# Side-chain substitutions in a nanobody against the acetolactate synthase small subunit

The target is the acetolactate synthase small subunit from Lactobacillales.

Target sequence: MLRLIQTKVVNKPGVLNRITQVILKPQYNIDTLTLTGTEDYDVSMITVGISFQNLAEAELLTKQLEKQVDVISATDITEKRFGKY

Starting nanobody, numbered sequentially along the chain: QVQLQESGGGLVQAGGSLRLSCAASGRINTNMVMGWYRQAPGKEREFVATIYTEDLKKYADSVKGRFTISRDNAKNTVYLQMNSLKPEDTAVYYCAASVDVTITYSSVTMRNVYWGQGTQVTVSS

Computed backbone of the complex, before any changes:
């Protein structure tokens, strides 16, 4: 199942590498990667689309991303993107 | 607020090599995605290569195996090593940078792009 995980990160050397390694080390495929600047020059939004076997894997990876240095937050935004009823 | 300066272009014979450099200055976002585009006379500007991280790079099919993109984050500089050059590689090469980028397995889309001035690469037969 495809999930969209959005991270808010501090713009420091190494943060992009750390995020991608957290995803690639357990061999998840990155289907999409979107970088967006913010009004705060020192902060960026990075949204990754990843195919998971189940929601538990997505939740675990999201928590691992949130723990990384210079990651302000990590959120599964899949339902926000597509809306809820 | 970002300025990009390319260097390393020139005239080279087919089969030769060139290394392009692009130095970013001004208000640099270290997470900026950088890459290379090129434009031959009478053609649209086309994608060449993009580097997100050392483990996440994307190339146009026409340059895979011949071109290598790399980045020195300490210098805010991106490089394009161009080997086995062909006359078809003749173009103005533009450095591009953005903080608003989408990458898929098949495409790279940059928005609100900072462009360099371009550097001419001419490959003779």
């Amino acid at each position: 199942m495809l999930r969209l995980i959005q991270t808010k990160v501090v713009n420091k050397p190494g943060v992009l590498n750390r995020i991608t390694q957290v995803i690639l080390k357990p061999q998840y495929n990155i289907d999409t990667l979107t970088l967006t600047g913010t009004e705060d020059y020192d902060v960026s939004m990075i949204t990754v689309g990843i195919s998971f076997q189940n929601l538990a894997e997505a939740e675990l990876l999201t928590k691992q991303l949130e723990k990384q240095v210079d990651v302000i937050s990590a959120t599964d935004i899949t339902e926000k993107r597509f809306g809820k009823y | 607020q970002v300025q990009l300066q390319e260097s390393g272009g020139g005239l080279v014979q087919a089969g030769g090599s060139l290394r392009l450099s692009c130095a970013a200055s001004g208000r640099i976002n270290t997470n900026m995605v950088m890459g290379w585009y090129r434009q031959a006379p009478g053609k649209e500007r086309e994608f060449v290569a993009t580097i997100y991280t050392e483990d996440l790079k994307k190339y146009a099919d026409s340059v895979k195996g011949r071109f290598t993109i790399s980045r020195d984050n300490a210098k805010n500089t991106v490089y394009l090593q161009m080997n086995s050059l062909k006359p078809e590689d003749t173009a103005v090469y533009y450095c591009a940078a953005s903080v608003d980028v989408t990458i898929t397995y098949s495409s790279v889309t940059m928005r609100n792009v900072y462009w360099g001035q371009g550097t001419q690469v001419t490959v003779s037969s």

All structures and binding outcomes here are computed predictions, not laboratory measurements.

## Step 1: T to I at position 30, N to Y at position 31

Q: In the binder's CDR1 loop, T30 hydrogen-bonds to the backbone of target N11 and rests on P13, while N31 hydrogen-bonds to N11. How is predicted binding affected by isoleucine at 30 and tyrosine at 31?

A: Negatively, and by a lot. The variant cannot be placed reliably on the target. Lost hydrogen bonds or added bulk could be responsible, and the starting design stays.

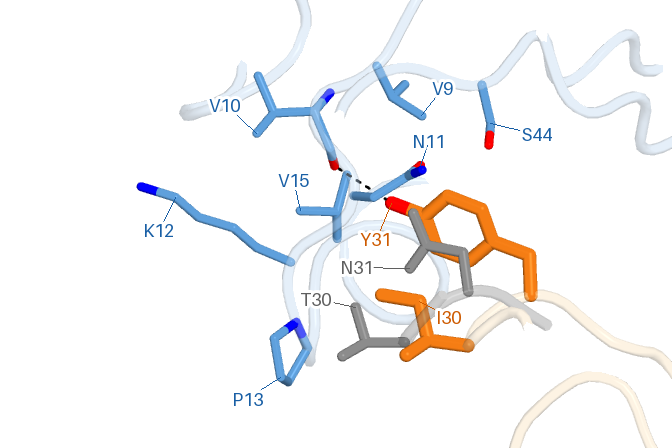
T to I at 30 and N to Y at 31 near target N11, K12 and P13, with old side chains gray, new ones orange and target residues blue. The close-ups each come from a single predicted structure, whose polar contacts are dashed; the discussion ignores those that don't recur across predictions.

## Step 2: V to A at position 101

Q: V101, in the binder's CDR3, forms a backbone-to-backbone hydrogen bond with target L35. Is alanine here bad news for predicted binding?

A: No, neither good nor bad. The bond survives, though a few contacts elsewhere drop away, suggesting that the backbone matters more than valine's bulk. V101 is kept.

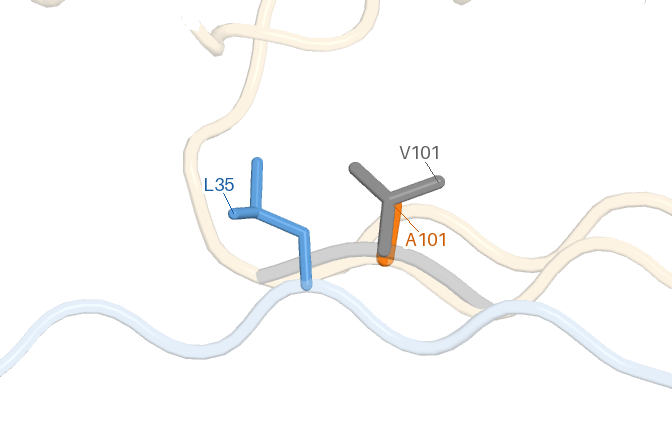
V to A at 101 beside target L35.

## Step 3: T to P at position 30, Y to R at position 105

Q: Binder T30 contacts target N11 and P13, and Y105 in CDR3 only grazes target D31. Quick check on proline at 30 with arginine at 105: gain, loss, or wash?

A: A predicted gain, making this the best design so far. P30 gives up threonine's hydrogen bond but nestles against the target's N11, K12 and P13 loop, while R105 forms a salt bridge with target D31. Shape fit, charge pairing or both could explain it.

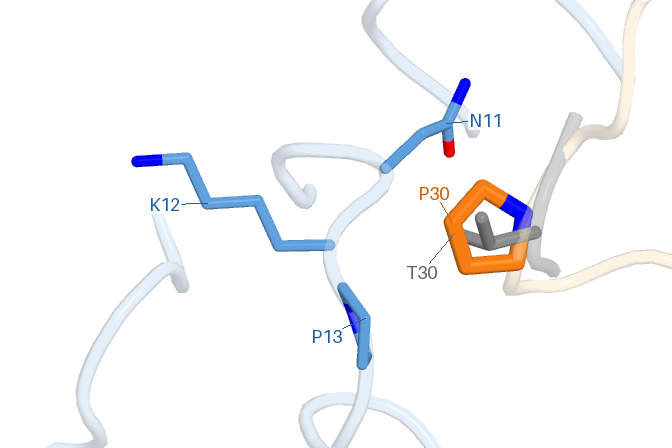
T to P at 30 against target N11, K12 and P13.

## Step 4: P to G at position 30, R to Y at position 105

Q: Binder P30 sits on that target loop, and R105 pairs with target D31. Does glycine at 30, with tyrosine back at 105, improve affinity?

A: No, predicted affinity drops. G30 hardly reaches the loop and the salt bridge is gone. Either loss could matter, as could glycine's flexibility, so P30 and R105 remain.

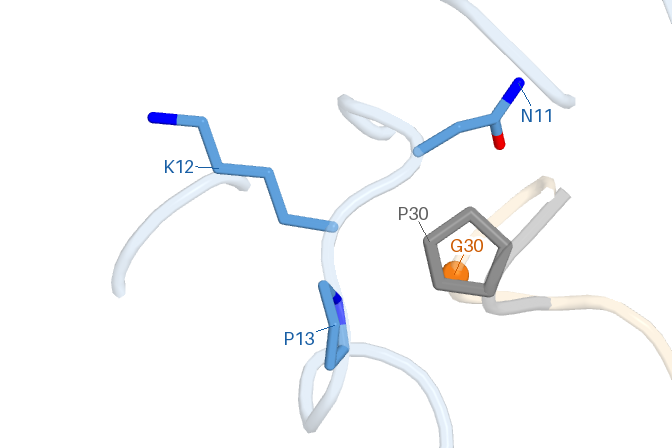
P to G at 30 beside target N11, K12 and P13.

## Step 5: T to S at position 53, T to A at position 102

Q: T53, in the binder's CDR2, lies against target helix residues L16, N17 and T20, while T102 brushes target L33 and T34. Do serine at 53 and alanine at 102 leave affinity intact?

A: No, computed affinity falls, and both threonines stay. S53 hydrogen-bonds to target T20 but loses L16, and binder D55 loses its bond to target Q21. Threonine's methyl group may help seat CDR2, although A102 could share the blame.

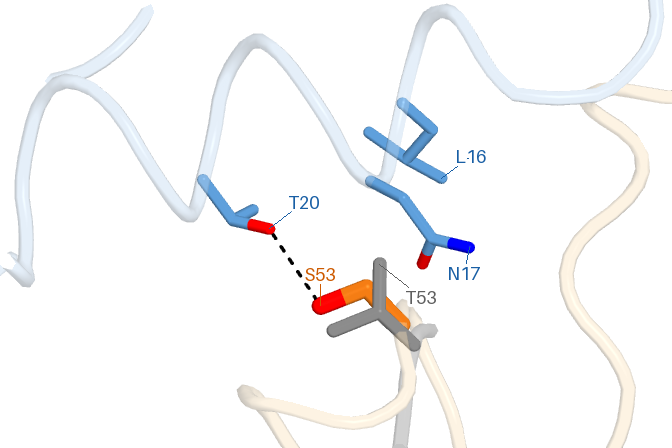
T to S at 53 near target L16, N17 and T20.

## Step 6: Y to D at position 52

Q: Binder Y52, in CDR2, makes only glancing contact with target L16. Is aspartate harmful or helpful to the modelled complex?

A: Very harmful, and it is dropped. No dependable bound structure emerges. A plausible reason is the cost of stripping water from a charged group beside a greasy leucine.

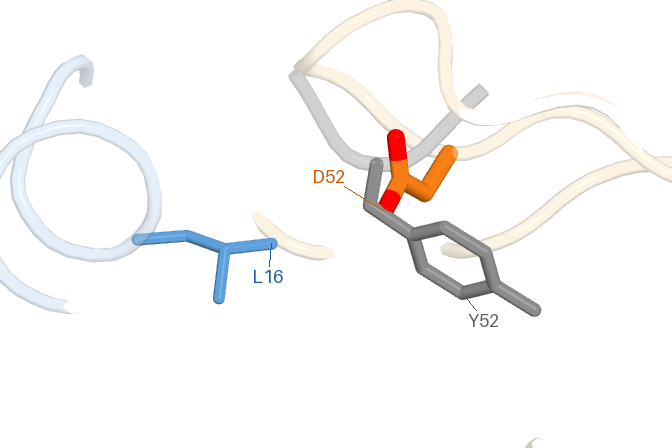
Y to D at 52 near target L16.

## Step 7: N to M at position 29, P to V at position 30

Q: Binder N29 leans on target N11, and P30 on N11, K12 and P13. What do methionine at 29 and valine at 30 do to predicted binding?

A: They weaken it, and neither is kept. M29 contacts target Y41 instead, while V30 covers the same loop as proline. Packing on target T20 and L33 is lost farther away, so the binder may sit a little differently.

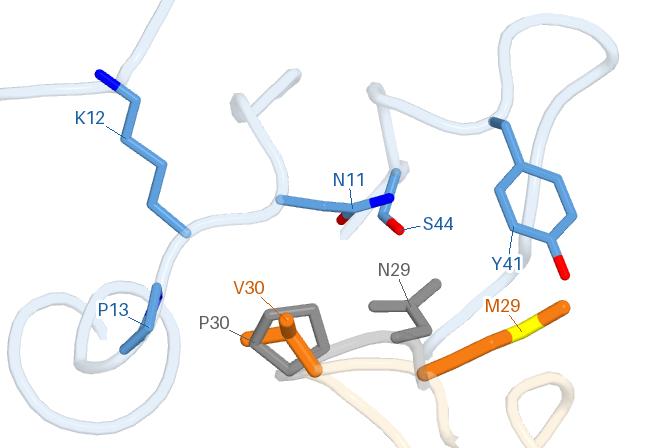
N to M at 29 and P to V at 30 near target N11, K12, P13 and Y41.

## Step 8: R to W at position 27, I to D at position 103

Q: Binder R27 lies against target Y41, while I103 both packs against target L33 and pairs with its backbone. Are tryptophan at 27 and aspartate at 103 bad news?

A: Yes, very bad news for predicted binding, so both are discarded. There is no trustworthy complex to inspect. A charge beside L33 may disrupt the strand pairing, or the large tryptophan may not fit.

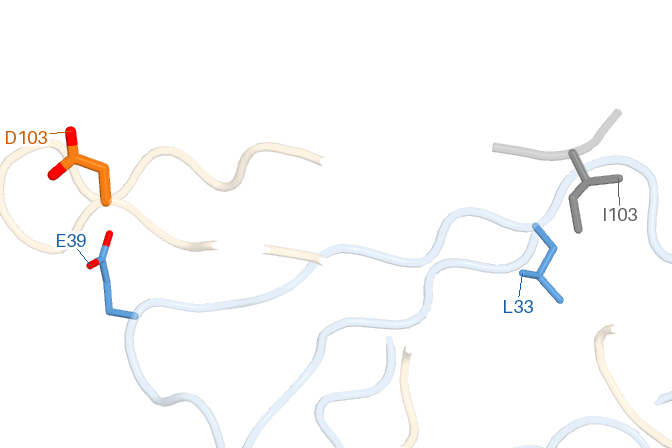
I to D at 103 near target L33 and E39, with the variant laid onto the earlier design's pose.

## Step 9: N to D at position 31, D to N at position 100

Q: Binder N31 hydrogen-bonds to target N11, and D100 skims target L35 and T36. Is swapping these residues a gain, a loss, or a wash?

A: A predicted loss, and the swap is set aside. The binder's new D31 loses the bond and sits loosely near target V9, V15, L16 and L35, while N100 bonds to the backbone of target G37. Those nonpolar neighbors probably suit a carboxylate poorly, though the two effects cannot be separated.

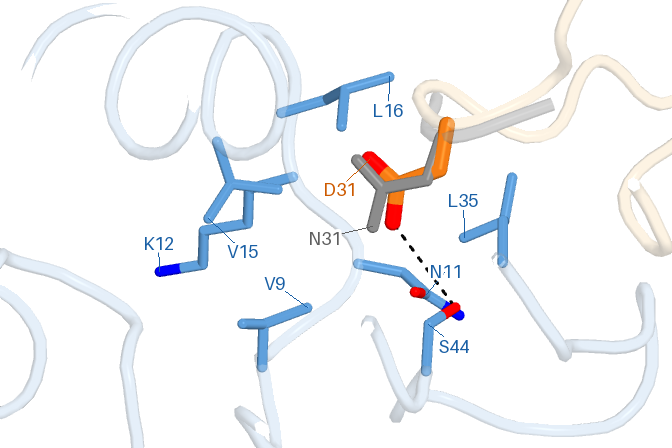
N to D at 31 among target V9, N11, V15, L16 and L35.

## Step 10: R to Q at position 27, P to Q at position 30

Q: Binder R27 touches target Y41, and P30 the target loop from N11 to P13. Does glutamine at both positions raise affinity?

A: No, expected affinity drops, so R27 and P30 stay. The glutamines touch the same target residues, and the contacts do not explain the decline.

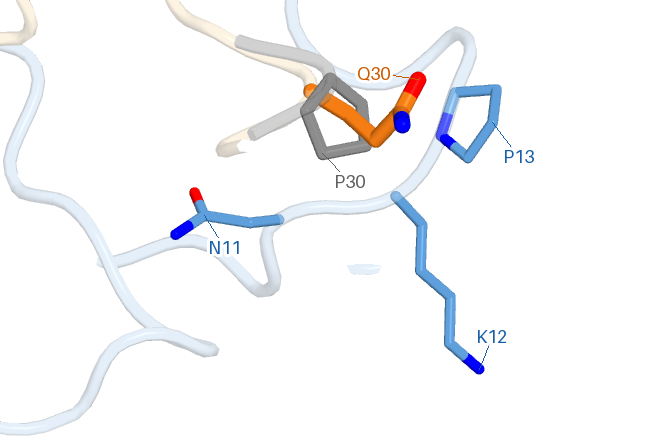
P to Q at 30 against target N11, K12 and P13.

## Step 11: D to Y at position 55, D to S at position 100

Q: Binder D55 hydrogen-bonds to Q21 on the target helix, and D100 lightly meets target L35 and T36. Does affinity hold up with tyrosine at 55 and serine at 100?

A: No, it is predicted to fall. Y55 lies against target N17 and Q21 without the hydrogen bond, and S100 hardly engages. Ring packing may be a poor trade for that polar contact. Both aspartates are retained.

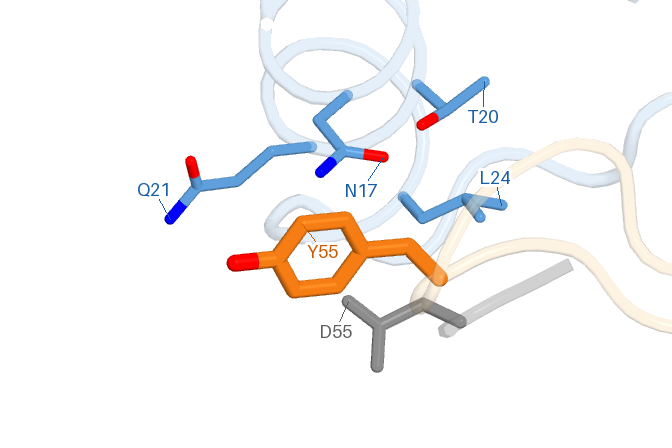
D to Y at 55 beside target N17, T20, Q21 and L24.

## Step 12: P to A at position 30, I to L at position 103

Q: Binder P30 covers target N11 through P13, and I103 pairs with target L33. Are alanine at 30 and leucine at 103 harmful or helpful?

A: Neither; the prediction is roughly neutral. A30 still meets K12 and P13, and L103 preserves both the backbone bond and the packing. Similar nonpolar residues seem tolerated, but the best design so far is unchanged.

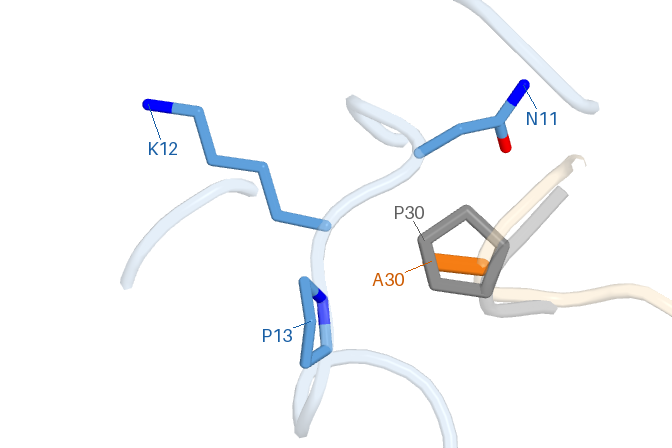
P to A at 30 beside target N11, K12 and P13.

## Step 13: P to R at position 30

Q: With binder P30 still against target N11, K12 and P13, how is predicted binding affected by arginine alone?

A: Negatively, so proline stays. R30 holds on to only P13. A long, flexible side chain may fit this loop poorly, and its positive charge may be unwelcome near target K12.

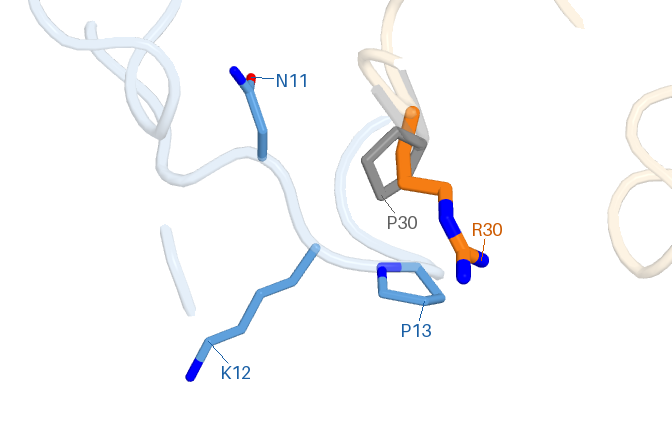
P to R at 30 near target N11, K12 and P13.

## Step 14: Y to F at position 52

Q: Binder Y52 just grazes target L16. Is phenylalanine bad news for predicted binding?

A: No, it is very good news, giving a new best design so far. F52 packs against target L16, L33 and L35, bridging helix and strand. Removing the hydroxyl probably lets the ring settle into this hydrophobic patch, which also fits aspartate's poor showing here.

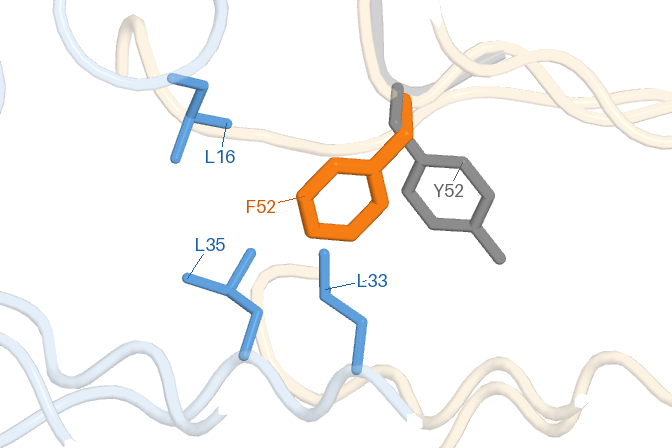
Y to F at 52 among target L16, L33 and L35.

## Step 15: V to E at position 101

Q: Binder V101 pairs with the backbone of target L35. Glutamate here: gain, loss, or wash?

A: A large predicted loss, and valine stays. The backbone bond persists, so the contacts offer no explanation. Since alanine is tolerated, the trouble may be a longer, charged side chain beside L35.

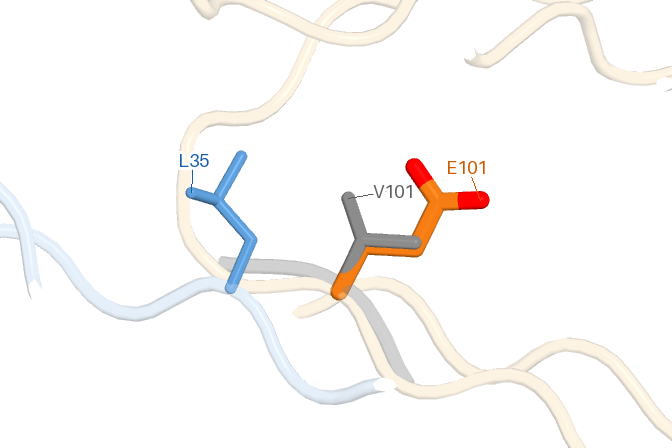
V to E at 101 beside target L35.

## Step 16: I to H at position 28, N to M at position 31

Q: Binder I28 brushes target Y41, while N31 hydrogen-bonds to target N11 and now also touches L16. Do histidine at 28 and methionine at 31 improve affinity?

A: Yes, predicted affinity improves, and both carry forward. H28 makes a backbone hydrogen bond with Y41. M31 gives up asparagine's bond but packs among target N11, L16, L35, S44 and I46. Flexible, nonpolar methionine may suit this pocket better than charged aspartate or bulky tyrosine, although H28 may contribute too.

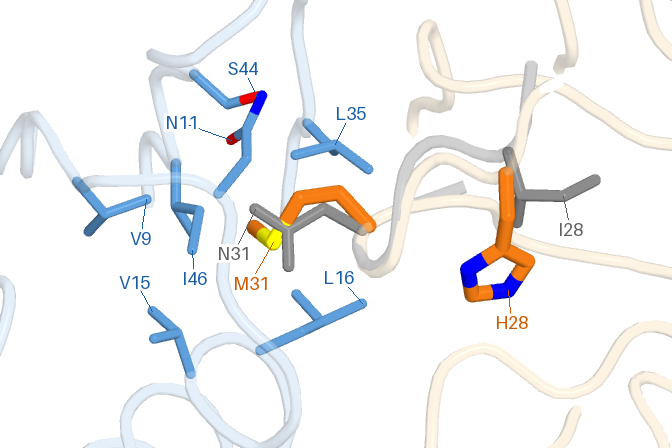
I to H at 28 and N to M at 31, with target N11, L16, L35, S44 and I46.

## Step 17: T to D at position 102

Q: In the best design so far, binder T102 hydrogen-bonds to target T34. Is aspartate harmful or helpful to the modelled complex?

A: Harmful, so threonine is kept. D102 retains the bond, while binder R27 loses its packing against target Y41. The local contacts leave the cause unclear, but threonine may support strand pairing better than aspartate or alanine.

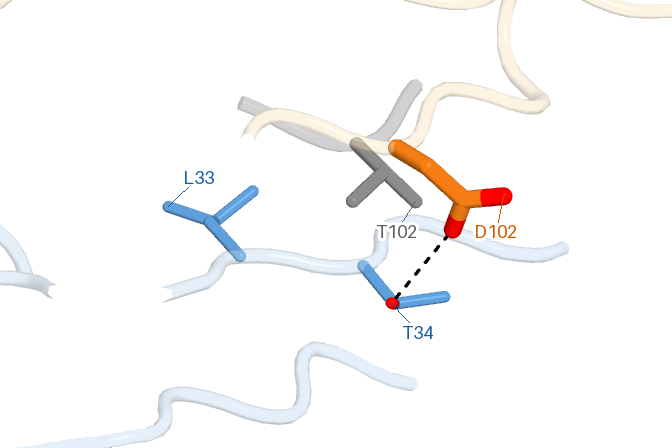
T to D at 102 beside target L33 and T34.

## The best design overall

The design from step 16 ranks highest and is predicted to bind far better than the start. It carries I to H at position 28, T to P at 30, N to M at 31, Y to F at 52 and Y to R at 105.

Final sequence: QVQLQESGGGLVQAGGSLRLSCAASGRHNPMMVMGWYRQAPGKEREFVATIFTEDLKKYADSVKGRFTISRDNAKNTVYLQMNSLKPEDTAVYYCAASVDVTITRSSVTMRNVYWGQGTQVTVSS

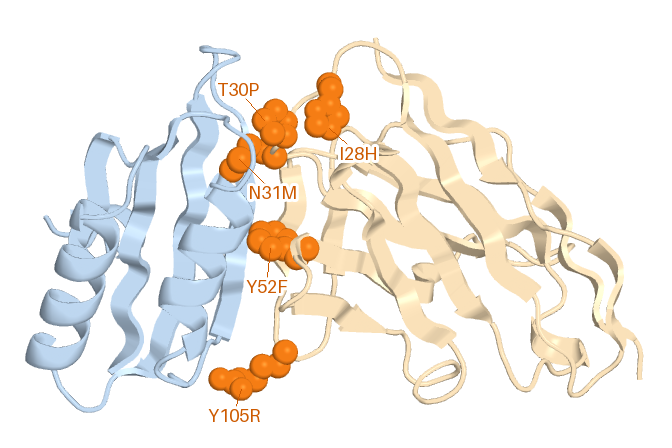
The final complex, with the target pale blue, the binder pale orange and side chains that differ from the start as orange spheres.

## What this target wants from a binder

The predictions favor nonpolar side chains on the patch around target L16, L33 and L35. Binder F52 is the clearest case, and M31 appears to fill the adjoining pocket. Against the target's N11 to P13 loop, they favor a compact residue at binder position 30, proline or perhaps alanine.

In CDR3, they favor backbone pairing with target L35 and L33, using valine or alanine at 101, threonine at 102, and isoleucine or leucine at 103. Polar contacts complete the interface: binder R27 and H28 with target Y41, T53 against the helix, D55 with target Q21, and R105 with target D31. None of these outer positions is tested alone.

The predictions disfavor negative charge at binder positions 52, 101 and 102, and arginine at 30. Paired substitutions suggest, less firmly, avoiding aspartate at 31 or 103 and a bulky ring at 31.